Side-chain swaps in a nanobody against a cyanobacterial Hpt domain

The nanobody covered a mostly helical surface of an Hpt domain protein from Cyanophyceae. One stretch offered a glutamate, an isoleucine and several small residues, followed by a loop lysine. Another presented two phenylalanines, with an arginine and more glutamates nearby. All structures and binding effects described here were computed, and none were measured.

Target sequence: MLKAHGRQDYTDTLSTETLSTEFDWQQLQQLAGGDAEFEAELLAMFLNDARNSLRLLEGAIASKKLETIESVAHSLRGASANVGASAIANTAFELEHAARAGKTFSAFGLVREIDSYCQKIQAQLQAQI

Starting nanobody: QVQLVESGGGLVQAGGSLRLSCAASGFTFGDSAMWWYRQAPGKEREWVAAIFLRSDSTWYADSVKGRFTISRDNAKNTVYLQMNSLKPEDTAVYYCNVNVLIGGRDNEEYWGQGTQVTVSA

The two are predicted to dock like this:
């Protein structure tokens, strides 16, 4: 097996460096004015709000309330973009569009992806203590 | 392939209880959210309850909250619907439903054959 820096992005993301393709850490850093403690606070607040949004999305998918899926996805997209959570923002954009198109089947898979990204970010935050 | 088989329906008097089961096969059960729907004669099929991947991620239609409980047993690939305090308006064919993730973000929807629940006054 080739040993590589190239645990390339084909299958997994590596630690902080590969998360930068899924998360723009410089944008979070600029938002927090370079204050690492404030960065962690902003990210923790975002994750709490994202968890709440995921709960709302589950309920809306369960009951097929397409307008609710669209509205929550739209808000999550904006919040994600603000903190630099690029992968979540992109996935929320797709979720918003799937809801507009009446495609409830696609919404479940996209919510699972967003949850997966949130778990990665939470793990990174906990590693910083 | 994907199969959903409902059981446990029957005739019961108002105020009684029934427990429905949905045995699932042909897909990765633990990765799928599961739904119960019902359809009364002459009416459209309506959502009753849903359970997501975790046992405590459950959702109910307003008409059944507090009376019905959805649960899952991943070891048995089975979803349950415990129906208490049954009313004549709960009379319907009850269907199990799943959306199976088939690749990336694509899903396919599957339905069981249904089990009849009849609640007499």
């Amino acid at each position: 097996m080739l040993k590589a820096h190239g645990r390339q992005d084909y299958t997994d993301t590596l630690s902080t460096e590969t998360l930068s393709t899924e998360f723009d850490w410089q944008q979070l850093q600029q938002l927090a004015g370079g204050d690492a403690e404030f960065e962690a606070e902003l990210l923790a607040m975002f994750l709490n709000d994202a968890r709440n949004s995921l709960r709302l999305l589950e309920g809306a998918i369960a009951s097929k309330k397409l307008e609710t899926i669209e509205s929550v996805a739209h808000s999550l997209r904006g919040a994600s973009a603000n903190v630099g959570a690029s992968a979540i923002a992109n996935t929320a954009f797709e979720l918003e569009h799937a809801a507009r198109a009446g495609k409830t089947f696609s919404a479940f898979g996209l919510v699972r992806e967003i949850d997966s990204y949130c778990q990665k970010i939470q793990a990174q935050l906990q590693a910083q203590i | 392939q994907v199969q959903l088989v409902e059981s446990g329906g029957g005739l019961v008097q108002a105020g009684g209880s029934l427990r429905l089961s949905c045995a699932a096969s042909g897909f990765t059960f633990g990765d799928s959210a599961m739904w119960w729907y019902r359809q009364a004669p002459g009416k459209e099929r309506e959502w009753v309850a849903a359970i997501f991947l975790r046992s405590d991620s459950t959702w109910y239609a307003d008409s059944v909250k507090g009376r019905f409980t959805i649960s899952r047993d991943n070891a048995k690939n089975t979803v349950y619907l415990q129906m208490n305090s049954l009313k004549p308006e709960d009379t319907a064919v009850y269907y199990c439903n799943v959306n199976v993730l088939i690749g990336g973000r694509d899903n396919e929807e599957y339905w069981g054959q249904g089990t009849q629940v009849t609640v007499s006054a």

Residues are numbered sequentially along each chain, not by an antibody scheme. At the start, the binder's CDR2 loop and nearby tryptophans gathered around target Glu58 and Ala62, while CDR3 reached target Phe105. Both CDR1 and CDR2 met target Phe108 and Arg112. Each mutant was made from the current lead, meaning the best design so far, and compared with it.

The first mutant, p.Ala33Ile, changed a CDR1 alanine that rested against target Phe108. Predicted affinity was much higher, and this became the current lead. Isoleucine met the same ring, and its larger hydrocarbon side chain probably filled the space better. Other contacts shifted too, with binder Asp31 gaining a salt bridge to target Arg112, so the benefit may not have been purely local.

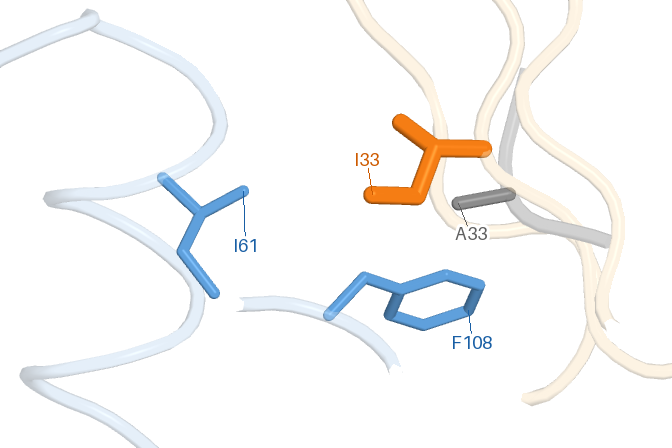
The p.Ala33Ile swap, with the old side chain in gray, the new one in orange, and target Ile61 and Phe108 in blue. Here and below, any dashes link polar atoms that lie close in one sampled model; only those that persist from model to model count as bonds in the text.

In p.Trp35Arg, the swap removed a CDR1 tryptophan that lay against target Ala62 and Lys64 and hydrogen-bonded to the Ala62 backbone. This mutant had lower predicted affinity. Arginine bonded to the backbones of target Ile61 and Ala62, but brought positive charge close to Lys64. That lysine gained a salt bridge with binder Glu109 and lost its hydrogen bond with binder Tyr37. The new polar contacts apparently did not make up for the repulsion and the missing ring.

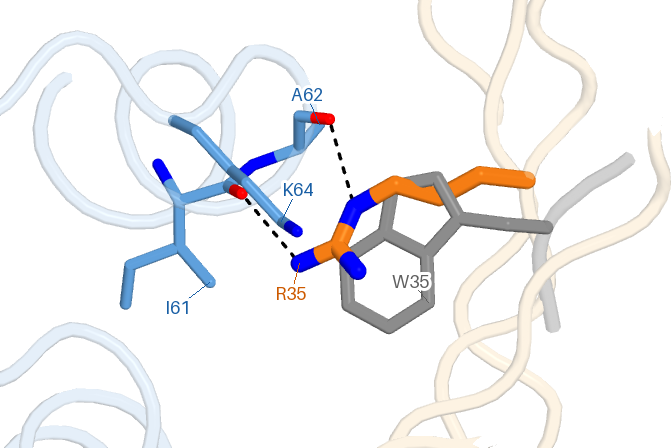
The p.Trp35Arg swap beside target Ile61, Ala62 and Lys64.

The swap p.Trp35Ile replaced the same tryptophan, with its backbone hydrogen bond and its packing against target Ala62 and Lys64. Predicted affinity came out far lower. No reliable bound arrangement emerged, so new contacts could not be assigned. Isoleucine is hydrophobic, but lacks the broad face and hydrogen-bond donor that this site seemed to need.

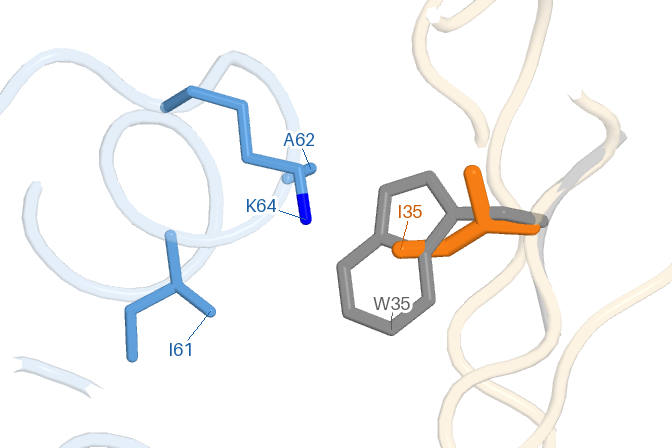
The p.Trp35Ile mutant laid onto the earlier design's pose, near target Ile61, Ala62 and Lys64.

In CDR3, p.Arg105Gln altered an arginine that formed salt bridges with target Glu94 and Glu113 and touched Gly109 and Leu110. The result was lower predicted affinity. Glutamine only grazed target Ser106 and Leu110. Being shorter and neutral, it presumably could not replace the arginine's attraction to the acidic pair.

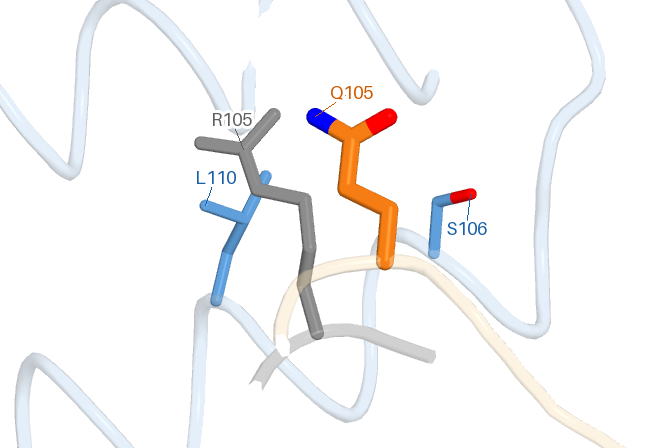
The p.Arg105Gln swap near target Ser106 and Leu110, with the old binder laid onto the new pose.

The mutant p.Glu108Leu changed a CDR3 glutamate that just brushed target Phe105. Predicted affinity was about the same, and the swap was not kept. Leucine made equally little contact with the ring, suggesting that hydrophobicity adds little where a side chain hardly reaches the target.

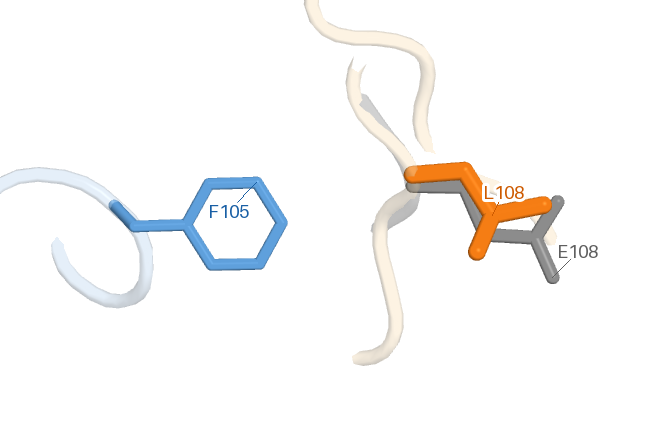
The p.Glu108Leu swap next to target Phe105.

With p.Asn99Leu, the change fell on a CDR3 asparagine that touched target Phe108. Predicted affinity was higher, so the swap joined p.Ala33Ile in the current lead. Leucine contacted both target Phe105 and Phe108. A nonpolar side chain of similar size likely suited these aromatic rings better than an amide, which is costly to remove from water without a bonding partner.

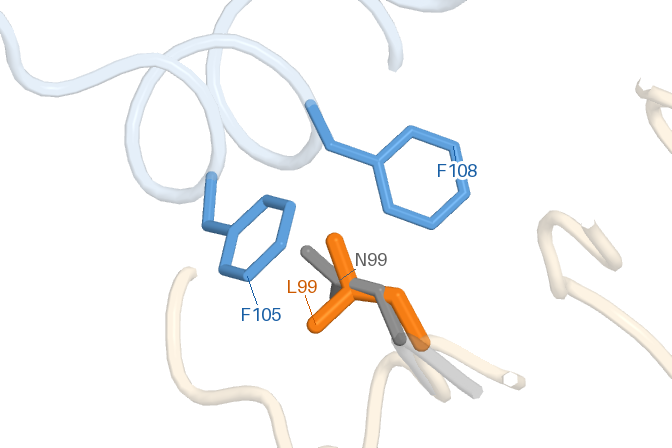
The p.Asn99Leu swap with target Phe105 and Phe108.

Nearby, p.Leu101Glu replaced a CDR3 leucine that leaned on target Phe108 and Arg112. The mutant's predicted affinity was lower. Glutamate still touched the arginine but formed no salt bridge with it, and the phenylalanine contact disappeared. Target Arg112 also traded its salt bridge with binder Asp31 for hydrogen bonds to binder Gly104 and Asn107. Lost nonpolar packing was a plausible cause, and placing an opposite charge nearby did not compensate.

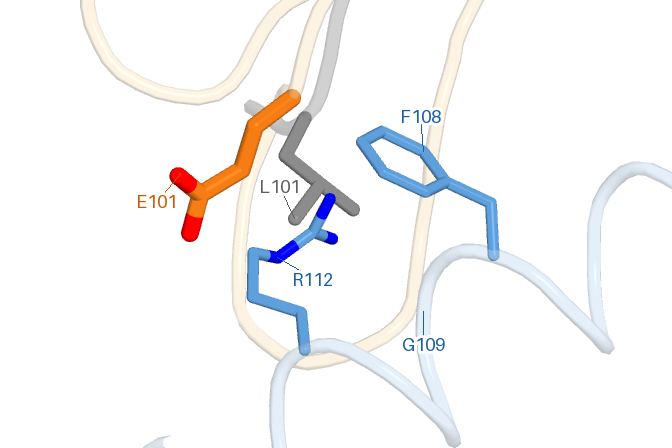
The p.Leu101Glu swap among target Phe108, Gly109 and Arg112.

The CDR2 swap p.Phe52Asn took out a ring that contacted target Glu58, Ile61 and Phe108. Predicted affinity was lower than the current lead's. Asparagine hydrogen-bonded to target Glu58 but no longer reached the hydrophobic residues, and binder Ser57 lost its own bond to that glutamate. The mutant seemed to give up packing while merely exchanging hydrogen-bond partners.

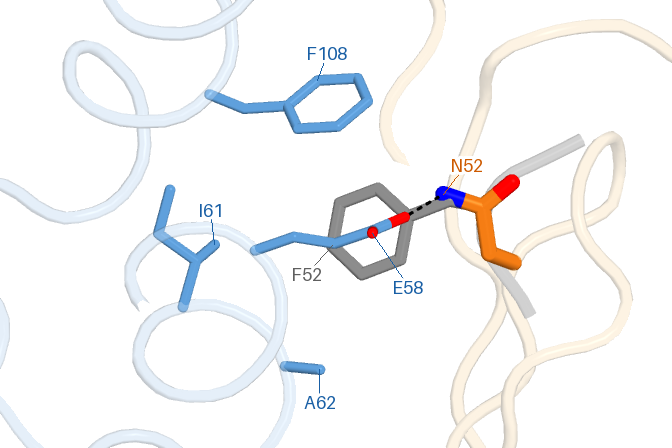
The p.Phe52Asn swap facing target Glu58, Ile61, Ala62 and Phe108.

Also in CDR2, p.Ser55His changed a serine that hydrogen-bonded to target Glu58. It gave lower predicted affinity. Histidine preserved the bond, but binder Ser57 lost its bond to the same glutamate, and binder Phe52 lost contact with target Ile61. The bulkier side chain may have disturbed its neighbours, which is why contacts beyond the swapped residue deserve a look.

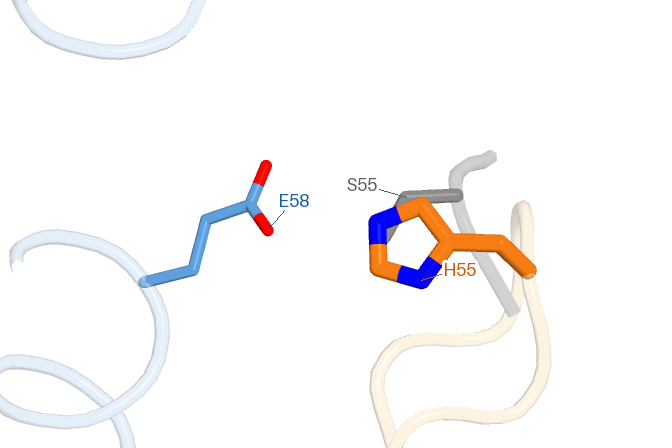
The p.Ser55His swap beside target Glu58.

The mutant p.Leu101Gly returned to the CDR3 leucine lying against target Phe108 and Arg112. Predicted affinity was lower. Glycine scarcely reached either residue, although the backbone of binder Gly104 gained a hydrogen bond to target Arg112. As with glutamate here, the loss of leucine's packing was the likely explanation, and glycine may also have loosened the loop.

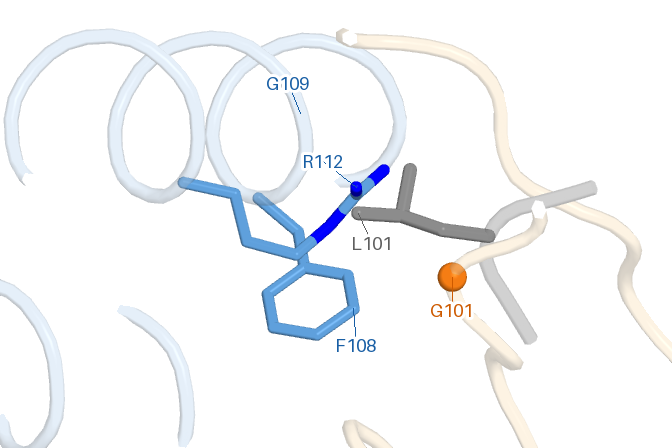
The p.Leu101Gly swap with target Phe108, Gly109 and Arg112.

In p.Arg54Gln, the outgoing CDR2 arginine formed a salt bridge with target Asp115 but also lay against the like-charged target Arg112. Predicted affinity was essentially unchanged, and the current lead stayed. Glutamine kept the Arg112 contact while shedding both the repulsion and the salt bridge, effects that may have roughly cancelled.

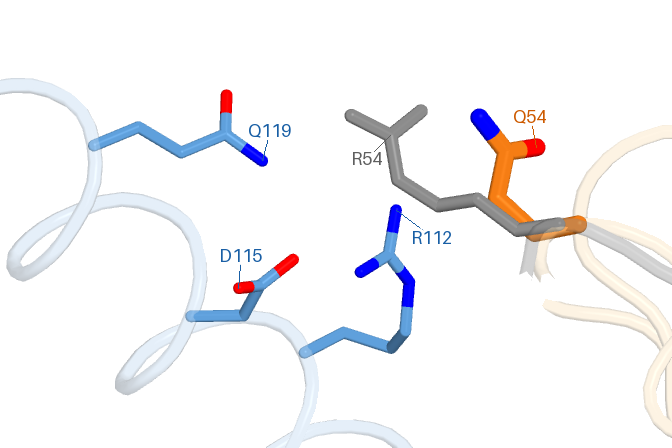
The p.Arg54Gln swap near target Arg112, Asp115 and Gln119.

The swap p.Arg54Tyr replaced that same arginine, paired with target Asp115 and close to Arg112. Higher predicted affinity followed, and the swap was carried forward with p.Ala33Ile and p.Asn99Leu. Tyrosine lay against target Phe108 and Arg112 and hydrogen-bonded to Glu58, while binder Phe52 gave up its contact with target Phe108. Since neutral glutamine had made no clear difference, the gain probably came from the ring and hydroxyl rather than from charge removal alone.

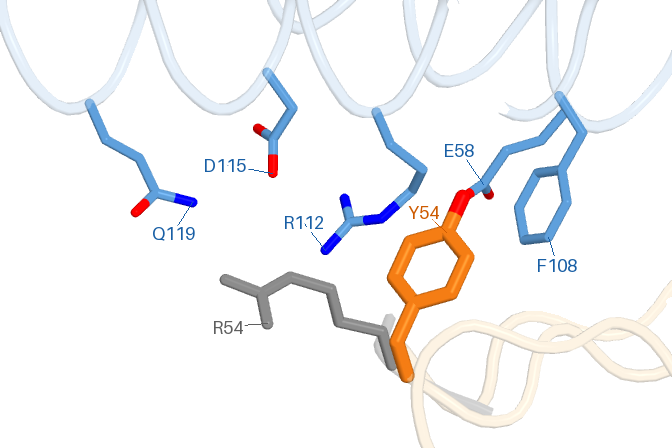
The p.Arg54Tyr swap with target Glu58, Phe108, Arg112, Asp115 and Gln119.

The mutant p.Phe52Tyr added a hydroxyl to the CDR2 ring that now rested on target Glu58, Ile61 and Ala62. Its predicted affinity was much lower. Tyrosine touched target Glu58 and Phe108 and hydrogen-bonded to Arg112, leaving Ile61 and Ala62. Binder Trp35 and Trp47 also lost packing on that patch, and binder Tyr54 lost its bond to target Glu58. Accommodating the hydroxyl appeared to unsettle the surrounding aromatic cluster.

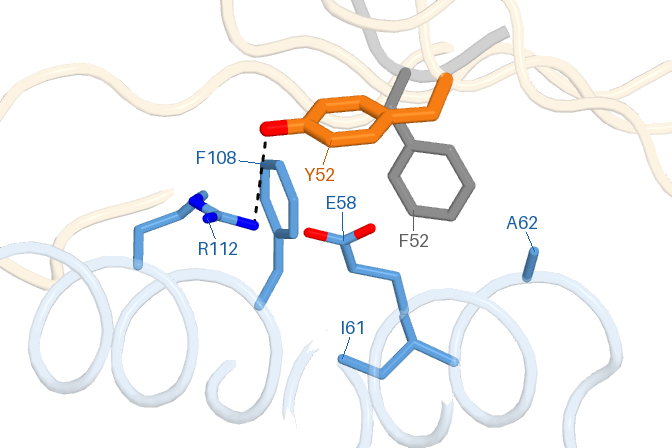
The p.Phe52Tyr swap among target Glu58, Ile61, Ala62, Phe108 and Arg112.

With p.Ala50Leu, the swap enlarged a CDR2 alanine that made only glancing contact with target Ala62. Predicted affinity was far lower, and the mutant could not be placed on the target with confidence. There were thus no contacts to explain the result, though leucine may have crowded the neighbouring binder aromatics. A light contact need not mean spare room.

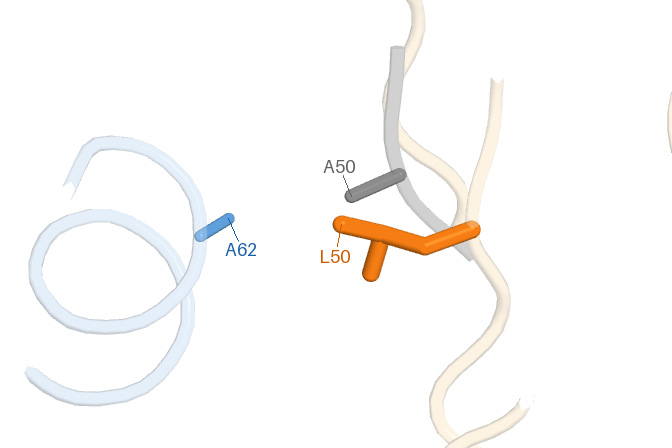
The p.Ala50Leu swap beside target Ala62.

In CDR3, p.Leu99Tyr exchanged the leucine that contacted target Phe105 and Phe108. This produced much lower predicted affinity. Tyrosine still met both rings and added a hydrogen bond to target Lys64, and further contacts appeared elsewhere. The contacts therefore did not explain the drop, although the larger side chain may have fitted only under strain.

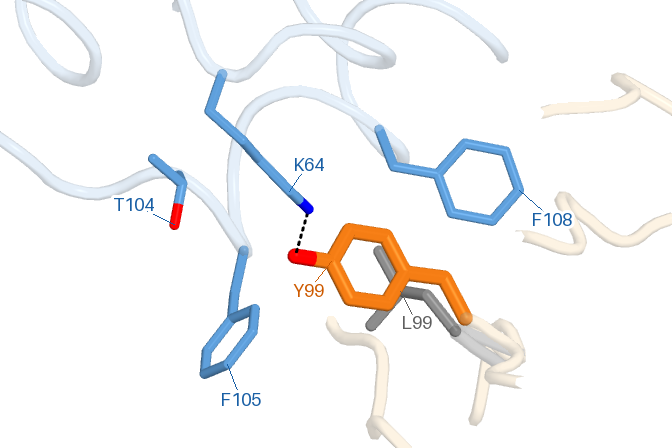
The p.Leu99Tyr swap with target Lys64, Thr104, Phe105 and Phe108.

The best design overall was p.Ala33Ile + p.Arg54Tyr + p.Asn99Leu. Its predicted affinity was much higher than that of the starting nanobody, and its interface was modelled with confidence.

Final nanobody: QVQLVESGGGLVQAGGSLRLSCAASGFTFGDSIMWWYRQAPGKEREWVAAIFLYSDSTWYADSVKGRFTISRDNAKNTVYLQMNSLKPEDTAVYYCNVLVLIGGRDNEEYWGQGTQVTVSA

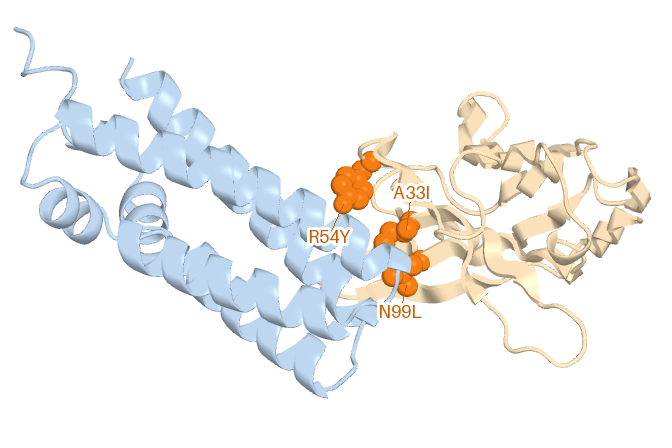
The final complex, with the target in pale blue, the binder in pale orange, and side chains that differ from the start as orange spheres.

For this target, the predictions favored medium-sized aliphatic side chains around target Phe105 and Phe108, supplied by binder Ile33, Leu99 and Leu101. Around target Ile61 and Ala62, they favored binder Trp35, with its bond to the target backbone, and the plain aromatic ring of binder Phe52. Binder Tyr54 linked target Phe108 and Arg112 to Glu58, which also accepted hydrogen bonds from the small binder residues Ser55 and Ser57. Target Glu94 and Glu113 were better served by a long, positive side chain, binder Arg105.

The predictions disfavored extra bulk at binder positions 50 and 55, tyrosine at 52 or 99, and swaps that surrendered packing at 35, 52 or 101 or charge at 105. A new hydrogen bond was not enough on its own. The favored swaps supplied nonpolar surface that fitted against the target's phenylalanines while leaving the existing polar contacts largely in place.